The target is a DUF1801 domain-containing protein from an unclassified Devosia.

Target sequence: MSAASNVKLLSGDNPQIPKGVGNAPVASYIAAVPGWKHGIVRAVDELVVSTIPGVKKAVKWNTPLYGLDGSTWFLSMHCFKTYVRLTFFNGTELDPLPEKSSKVPGVRYHDIGEAQGIDTDRLTAWIKQAVLLPGESCEKDHDGEARPGRCQRADRHAYRKPWRLARRNPRPHPGLDQASRSGRRRRVEMG

Starting nanobody, numbered sequentially along the chain: EVQLVESGGGLVRAGGSLRLSCAASLRSSTLVIRIMGWFRQDPGKEREFVAAIFMLSGSTSYPDSVKGRFTISKDNARNAVYLQMNNLKPEDTAVYYCAVSAVDLNTGGVPDYWGQGTQVTVSS

The predicted pose of the binder on its target:
């Protein structure tokens, strides 16, 4: 596969990658990032995978996303003109605090410029903390636009059960379903 | 890989209080507890979510039916959670189950574990 052929670059040389789940769309994103940002996005992806080998990945709104369950996310990355931005969706709970604030409650950014190396110890520590915090859904905002760092938290009034075990399938089998599910299975399909 | 020990159930009059405890024993060095909490179930009904706490941040969640009356708290050193149940009503009568979701840092898996349940009975 010629991964970089025909991939359009958007503002900041951020690749336009069709929405997709799994490793492949993220690999396509990384392969299409030009110049000095390529090494950074590749190294971030490698570090996330080495820290959490079973991490789930997707690309939504031209942005790689990392999470535990394939439907909520703890980290994203996006290319801007002069930096690669890492978004920690529950970043206000991390120690030390990622350096950039956001108008979106809970969100913090870590921006990596051309002259910077990746602080692997710091990033590893952040990833290990982030997976122990609530994951976030990336939903379009009310005007239909979604971007990295602009992924809104799920509407809290519509989602009162942030714990996967608390979210019931529309048609669960009474008594057979809850206690005996073994917690496997099943659930990414849930909603 | 996680063993849950529940205690604190019993019989109490309406308006009274009980405190449930749940302690988790981990047998894996790569398993980290992410969320602990409580569910309850009446015979013949679906299991109902009661309370959850994220062990790292302390963020909590409750359904409207218990909000303001029940409080979940944690002790990270003991991998334990407590459910303080105040102003109890007959409709709070149920078997209460401790539950845990963990992250296996070696595999990225997110396994779940359940306790055996403890009976809470609220008399009129």
């Amino acid at each position: 596969m010629s991964a970089a052929s025909n991939v359009k670059l958007l503002s900041g040389d951020n690749p336009q990658i069709p929405k997709g789940v799994g490793n492949a769309p993220v690999a396509s994103y990384i392969a299409a990032v030009p110049g000095w940002k390529h090494g950074i996005v590749r190294a971030v992806d490698e570090l996330v995978v080495s820290t959490i080998p079973g991490v789930k990945k997707a690309v939504k709104w031209n942005t790689p996303l990392y999470g535990l369950d394939g439907s909520t996310w703890f980290l994203s990355m996006h290319c801007f003109k002069t930096y690669v931005r890492l978004t920690f969706f529950n970043g206000t709970e991390l120690d030390p605090l990622p350096e950039k604030s956001s108008k979106v409650p809970g969100v913090r950014y870590h921006d990596i410029g051309e002259a910077q190396g990746i602080d692997t110890d710091r990033l590893t520590a952040w990833i290990k903390q982030a997976v122990l915090l609530p994951g976030e859904s990336c939903e379009k905002d009310h005007d239909g636009e979604a971007r990295p760092g602009r992924c809104q938290r799920a509407d809290r009034h519509a989602y009162r059960k942030p714990w996967r075990l608390a979210r019931r399938n529309p048609r669960p089998h009474p008594g057979l379903d809850q206690a005996s599910r073994s917690g496997r299975r099943r659930r990414v399909e849930m909603g | 890989e996680v063993q849950l020990v529940e205690s604190g159930g019993g019989l109490v009059r309406a308006g009274g209080s009980l405190r449930l405890s749940c302690a988790a024993s981990l047998r894996s060095s790569t398993l980290v507890i992410r969320i602990m909490g409580w569910f309850r179930q009446d015979p013949g009904k679906e299991r109902e979510f009661v309370a959850a706490i994220f062990m790292l941040s302390g963020s909590t969640s409750y359904p409207d039916s218990v909000k303001g009356r029940f409080t979940i708290s944690k002790d990270n050193a003991r991998n334990a959670v407590y459910l303080q149940m105040n102003n109890l009503k007959p409709e709070d009568t149920a078997v209460y189950y401790c539950a845990v979701s963990a992250v296996d840092l070696n595999t990225g898996g997110v396994p779940d574990y359940w306790g055996q349940g403890t009976q809470v009975t609220v008399s009129s």

Every structure and binding outcome here was predicted by computer, and none was measured.

The first variant was L56P, in the binder's CDR2, where the leucine lay against the target's Q129, L132 and L133. With it in place, the target was predicted to be engaged less well than by the starting design. The binder shifted, and of those neighbors proline kept only L132, probably because its compact ring lacks leucine's reach. The change was dropped.

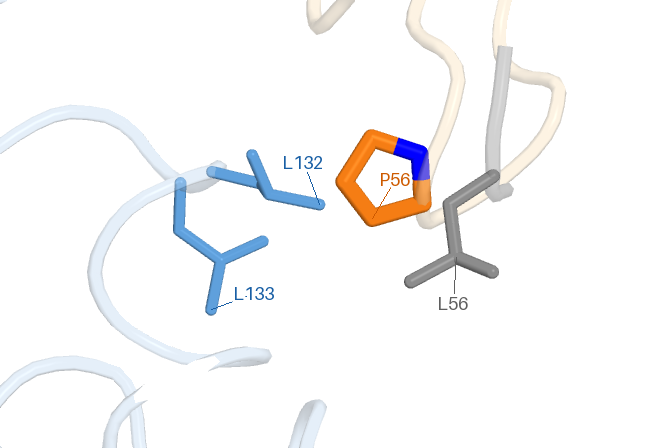
L56P beside the target's L132 and L133, with the old binder laid onto the new pose, the old side chain in gray, the new one in orange and target residues in blue. These views use one predicted model apiece and draw its polar contacts as dashes; the text goes by what most predictions agree on, which may be fewer bonds.

S101F changed a CDR3 serine that rested on the target's W163. Bearing this substitution, the binder was predicted to bind far less strongly, and no reliable pose emerged. A broad, rigid ring may not have fitted beside the tryptophan. The starting design stayed in front.

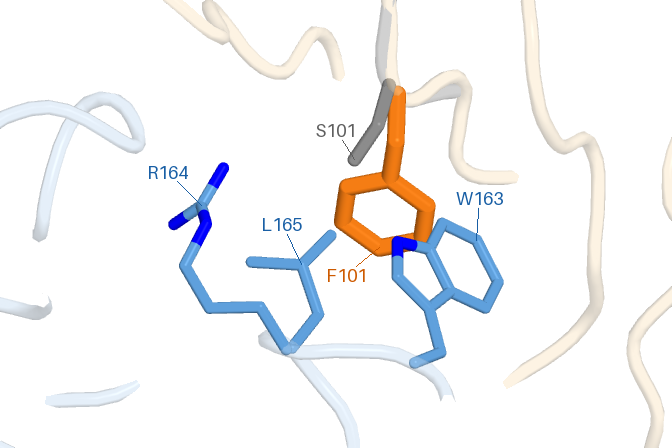
S101F laid onto the earlier pose, near the target's W163, R164 and L165.

I35S/D112E paired a change in CDR1, where I35 contacted the target's W163, with one in CDR3, where D112 contacted its L165. In the models, the pair appeared to boost binding, and it became the best design so far. The binder shifted and its S101 left W163, while S35 only grazed the target's L165 and E112 grazed R164, A166 and R168. Glutamate's longer reach toward those arginines might have helped, but such faint contacts explain little, and neither change can take the credit alone.

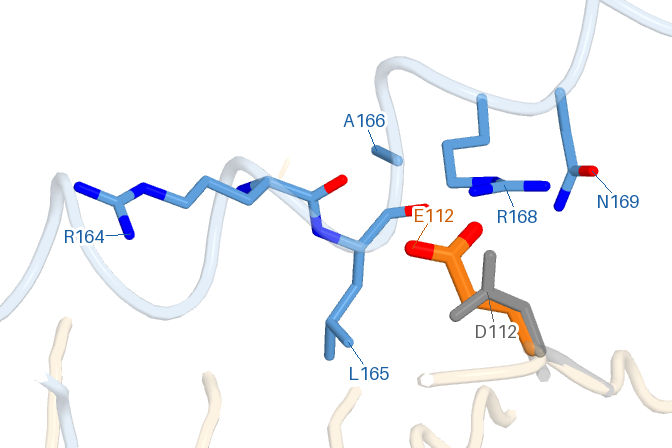
D112E near the target's R164, A166 and R168, with the old binder laid onto the new pose.

Next came R34Y/Y113Q. In CDR1, R34 lay on the target's L132 and hydrogen-bonded to the backbone of L133, while Y113 in CDR3 had no consistent contact. Together the changes sharply lowered predicted affinity and were set aside. No dependable pose remained. Losing the arginine's hydrogen bond was a plausible cause, though the pairing left that open.

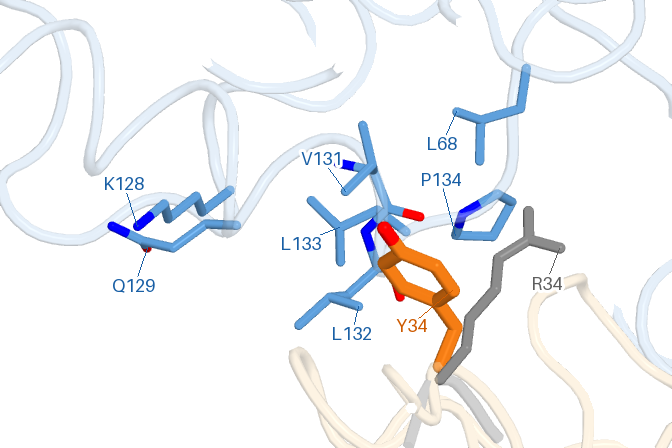
R34Y laid onto the earlier pose, near the target's V131, L132 and L133.

F54V altered a CDR2 phenylalanine that sat against the target's L133 and P134. For this variant, binding was expected to be far weaker than for the best design so far. The complex could no longer be modelled with confidence. Valine is hydrophobic too, but was probably too short to cover that patch, and F54 stayed.

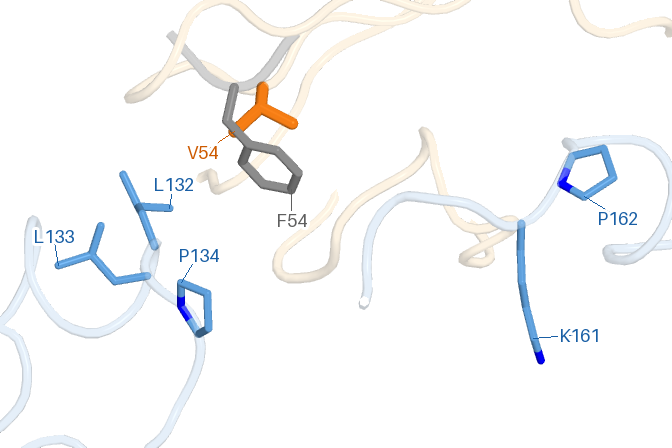
F54V with the target's L132, L133 and P134.

A52I changed a CDR2 alanine that by then had no regular contact with the target. Once it was introduced, predicted binding weakened greatly. The isoleucine reached the target's P162 and the binder's T107 gained a backbone hydrogen bond to the target's G54, but the binder's L105 came off the target's I52. The extra bulk may have nudged the nanobody into a poorer fit, so alanine was kept.

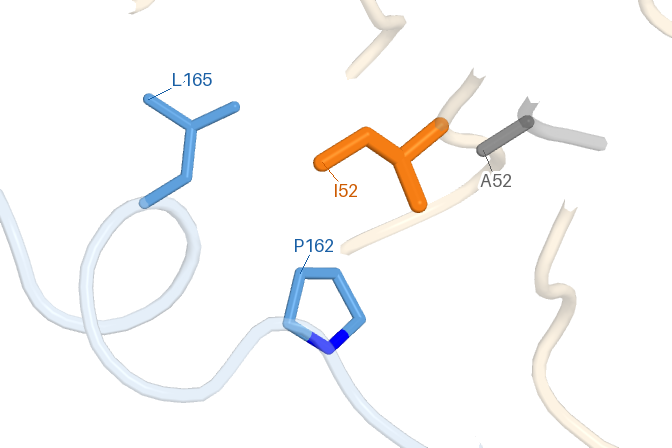
A52I beside the target's P162 and L165.

T107Y replaced a CDR3 threonine that just brushed the target's G54. With tyrosine there, the modelled binder engaged the target less well than the best design so far, and the change was dropped. The ring merely skimmed the target's P53. As the pose moved, the binder's R34 replaced V103 on the target's L68, S101 regained W163, and L105 traded I52 for K128. These exchanges gave no clear reason for the decline.

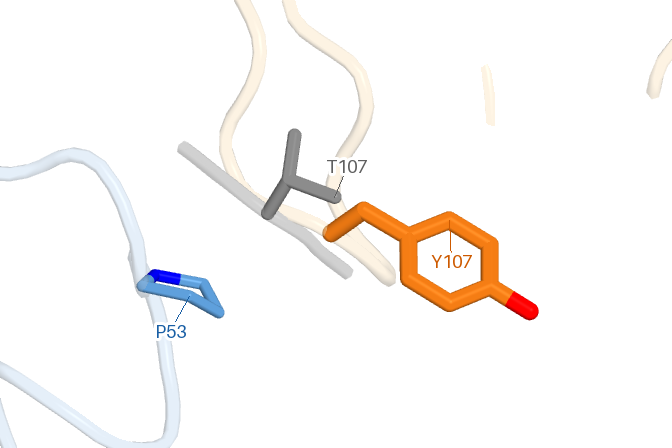
T107Y near the target's P53, with the old binder laid onto the new pose.

L105Y changed the CDR3 leucine that leaned on the target's I52. Carrying it, the binder was predicted to bind more strongly, and it joined I35S/D112E in the best design so far. Tyrosine kept I52, extended over K128 and V131, and hydrogen-bonded to the K128 backbone. The binder's R34 also took over from V103 on the target's L68. The larger ring likely suited a surface that leucine had only partly covered.

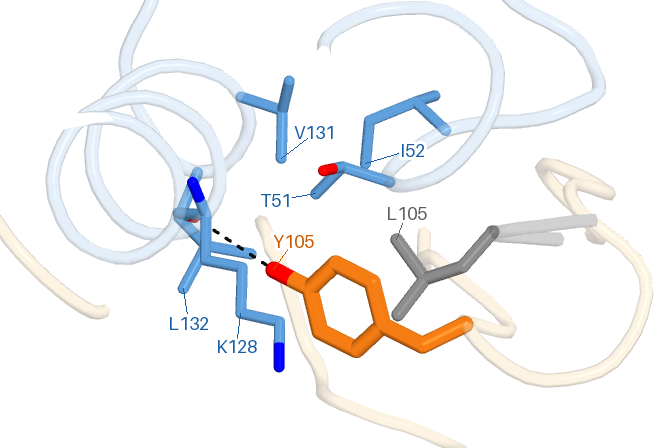
L105Y among the target's I52, K128 and V131.

V32Y/L56S changed two binder residues that shared the target's L132: V32 in CDR1, and L56, which also touched Q129 and L133. In the prediction, the pair appeared to compromise binding severely, and it was discarded. Y32 still met L132, but S56 hardly reached L132 or L133. Lost hydrophobic cover would echo L56P, although the tyrosine may have contributed.

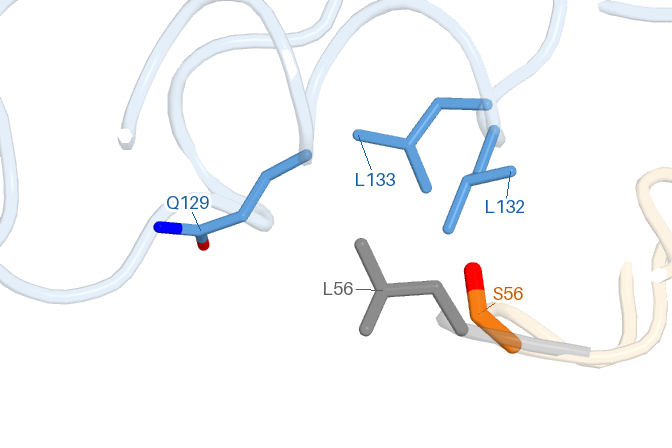
L56S with the target's Q129, L132 and L133.

F54S/E112Q followed. At this stage the binder's F54 lay against the target's L133, P134 and Y159, with a backbone hydrogen bond to Y159, while E112 touched and hydrogen-bonded to W163. The two changes cut computed affinity steeply and left no trustworthy pose, so neither was kept. Given F54V, the small serine was a natural suspect, but removing the glutamate's charge could also have mattered.

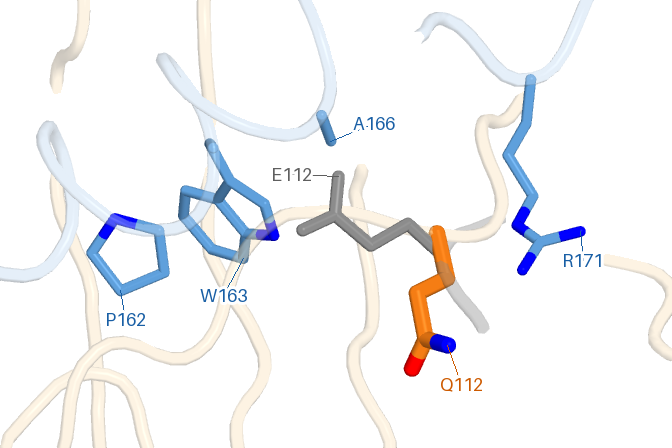
E112Q laid onto the earlier pose, near the target's P162, W163, A166 and R171.

R34L returned to the CDR1 arginine, now resting on the target's L68 and L132. For this variant, expected binding fell far below that of the best design so far, with no credible pose. Hydrophobic neighbors were evidently not enough to make leucine fit. Arginine, which was retained, probably offered both a long stem for packing and a tip able to reach backbone oxygens.

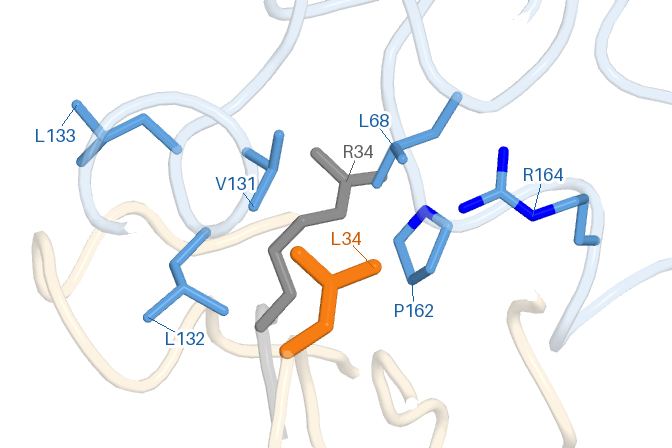
R34L near the target's L68, V131, L132 and L133.

I53P/Y105L changed a CDR2 isoleucine that only grazed the target's Y159, and undid the tyrosine spanning the target's I52, K128 and V131. When both were introduced, predicted binding weakened drastically, and the variant was dropped. No convincing pose was found. Leucine at 105 had supported one before, so proline may have distorted CDR2, though its effect was not isolated.

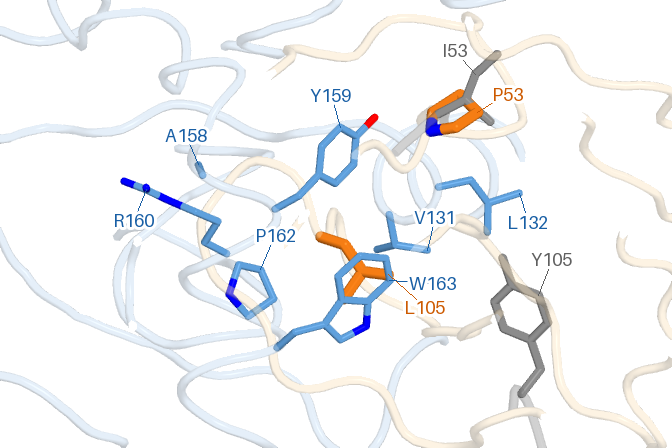
Y105L and I53P laid onto the earlier pose, with the target's V131, L132 and Y159 among the residues drawn.

S59Q changed a CDR2 serine that made a backbone hydrogen bond with the target's Y159. With glutamine in place, the target was engaged far less well in the model, and the pose became uncertain. A backbone bond need not depend on the side chain, so crowding by the longer residue was one possible explanation. Serine stayed.

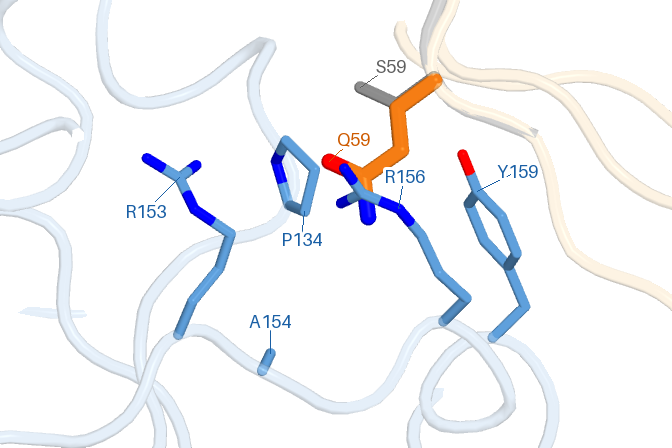
S59Q laid onto the earlier pose, near the target's P134, R156 and Y159.

F54M revisited the binder's phenylalanine on the target's L133, P134 and Y159. Bearing methionine, the binder was predicted to bind less strongly, and F54 was kept. M54 reached the same neighbors but lost the backbone hydrogen bond. Elsewhere, the binder's framework residue F39 met the target's R167, and V103 replaced R34 on L68. Methionine's length apparently preserved a pose where valine could not, yet a flat ring seemed to fit better.

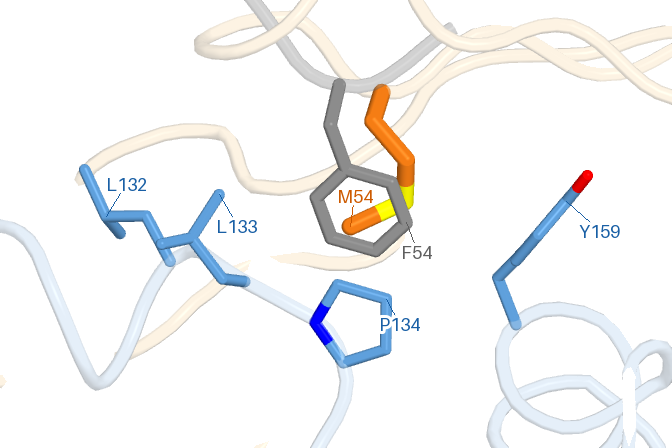
F54M against the target's L132, L133, P134 and Y159.

I53T altered only the CDR2 isoleucine that skimmed the target's Y159. In the models, it appeared to damage binding badly, and it was not carried forward. The nanobody took up a different pose, with threonine just brushing the target's L132. So light an original contact could hardly explain this, and isoleucine may instead have been supporting the loop's shape.

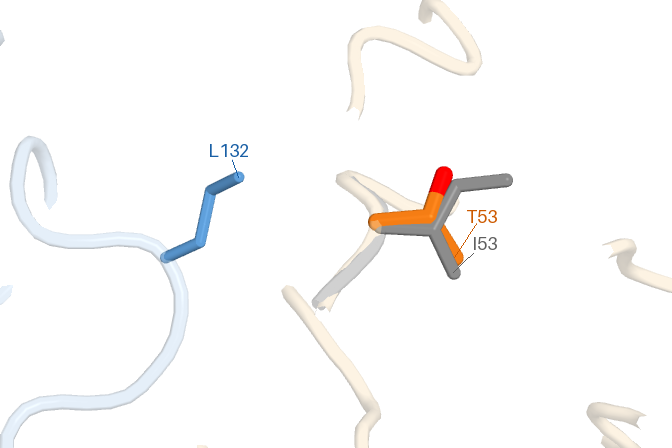
I53T near the target's L132, with the old binder laid onto the new pose.

S101K changed the CDR3 serine that was once again resting on the target's W163. It raised predicted affinity and was added to the best design so far. The pose shifted, and lysine touched the same tryptophan. Its slim, flexible chain could plausibly lie along the ring and bring a positive charge near the aromatic face. The stiff phenylalanine tried earlier, on the starting design, could do neither.

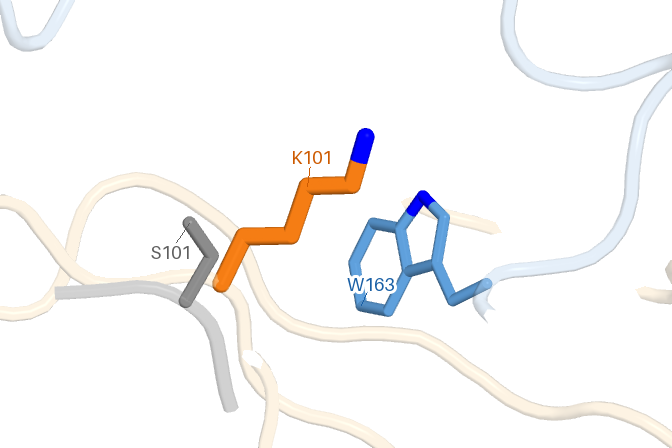
S101K beside the target's W163.

L56F/V110I enlarged the binder's L56, on the target's Q129, L132 and L133, and its CDR3 residue V110, on L68. For this variant, binding was expected to be weaker than for the best design so far, and it was set aside. Both new side chains kept the old partners, while the binder's V103 again replaced R34 on L68. The added bulk found nothing new to touch, but the contacts did not reveal which change was responsible.

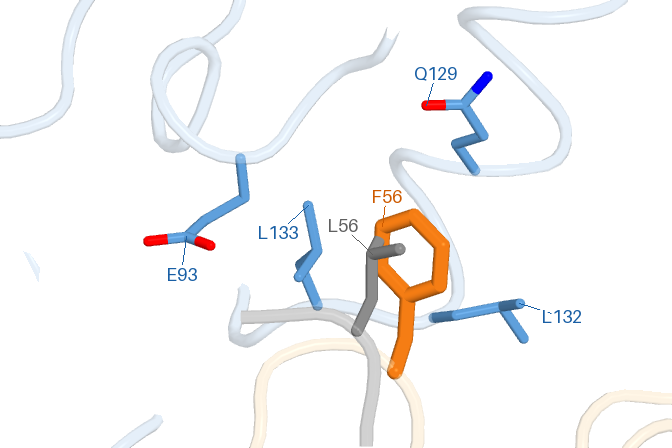
L56F with the target's E93, Q129, L132 and L133.

Y105F removed the hydroxyl from the binder's tyrosine, which covered the target's I52, K128 and V131 and hydrogen-bonded to the K128 backbone. With this change introduced, predicted binding stayed about the same, so tyrosine remained. Phenylalanine kept the packing without the hydrogen bond, suggesting that the ring had supplied most of the benefit over leucine.

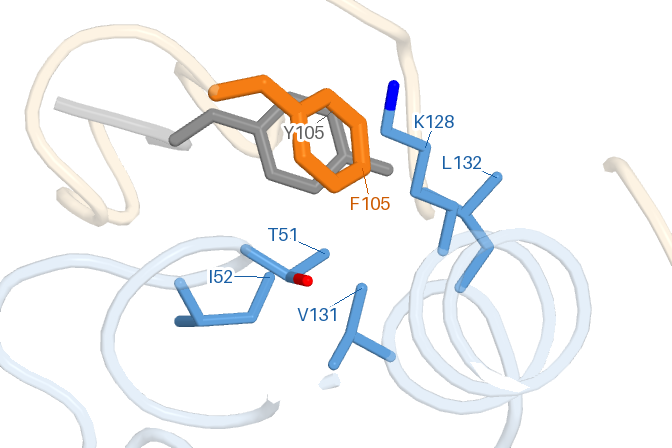
Y105F among the target's I52, K128 and V131.

The best design overall carried I35S/S101K/L105Y/D112E. It had a confidently modelled interface and was predicted to bind far better than the starting nanobody.

Final sequence: EVQLVESGGGLVRAGGSLRLSCAASLRSSTLVIRSMGWFRQDPGKEREFVAAIFMLSGSTSYPDSVKGRFTISKDNARNAVYLQMNNLKPEDTAVYYCAVKAVDYNTGGVPEYWGQGTQVTVSS

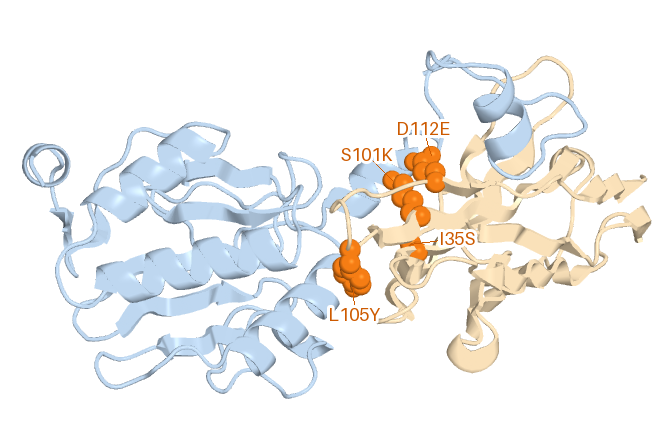
The whole final complex, with the target in pale blue, the binder in pale orange and the side chains that differ from the start as orange spheres.

The predictions favored a binder that covered the target's hydrophobic stretch from V131 to P134, using V32, R34, F54, L56 and V103. Position 34 did best as arginine, which packed on the target's L68 and L132 and hydrogen-bonded to the backbone of V131 and L133. Position 54 did best as phenylalanine and 56 as leucine. Nearby, the target's I52, K128 and V131 suited an aromatic ring at binder position 105, with or without a hydroxyl.

The other anchor was the target's W163, surrounded by the binder's S35, F39, A99 and K101. There the predictions favored flexible lysine at 101, and S35 and E112 as a pair. They argued against a rigid ring at 101, a tyrosine at 107, shorter side chains at 54 or 56, and extra bulk at 52 or 59. They also favored leaving I53 alone, even though it scarcely touched the target.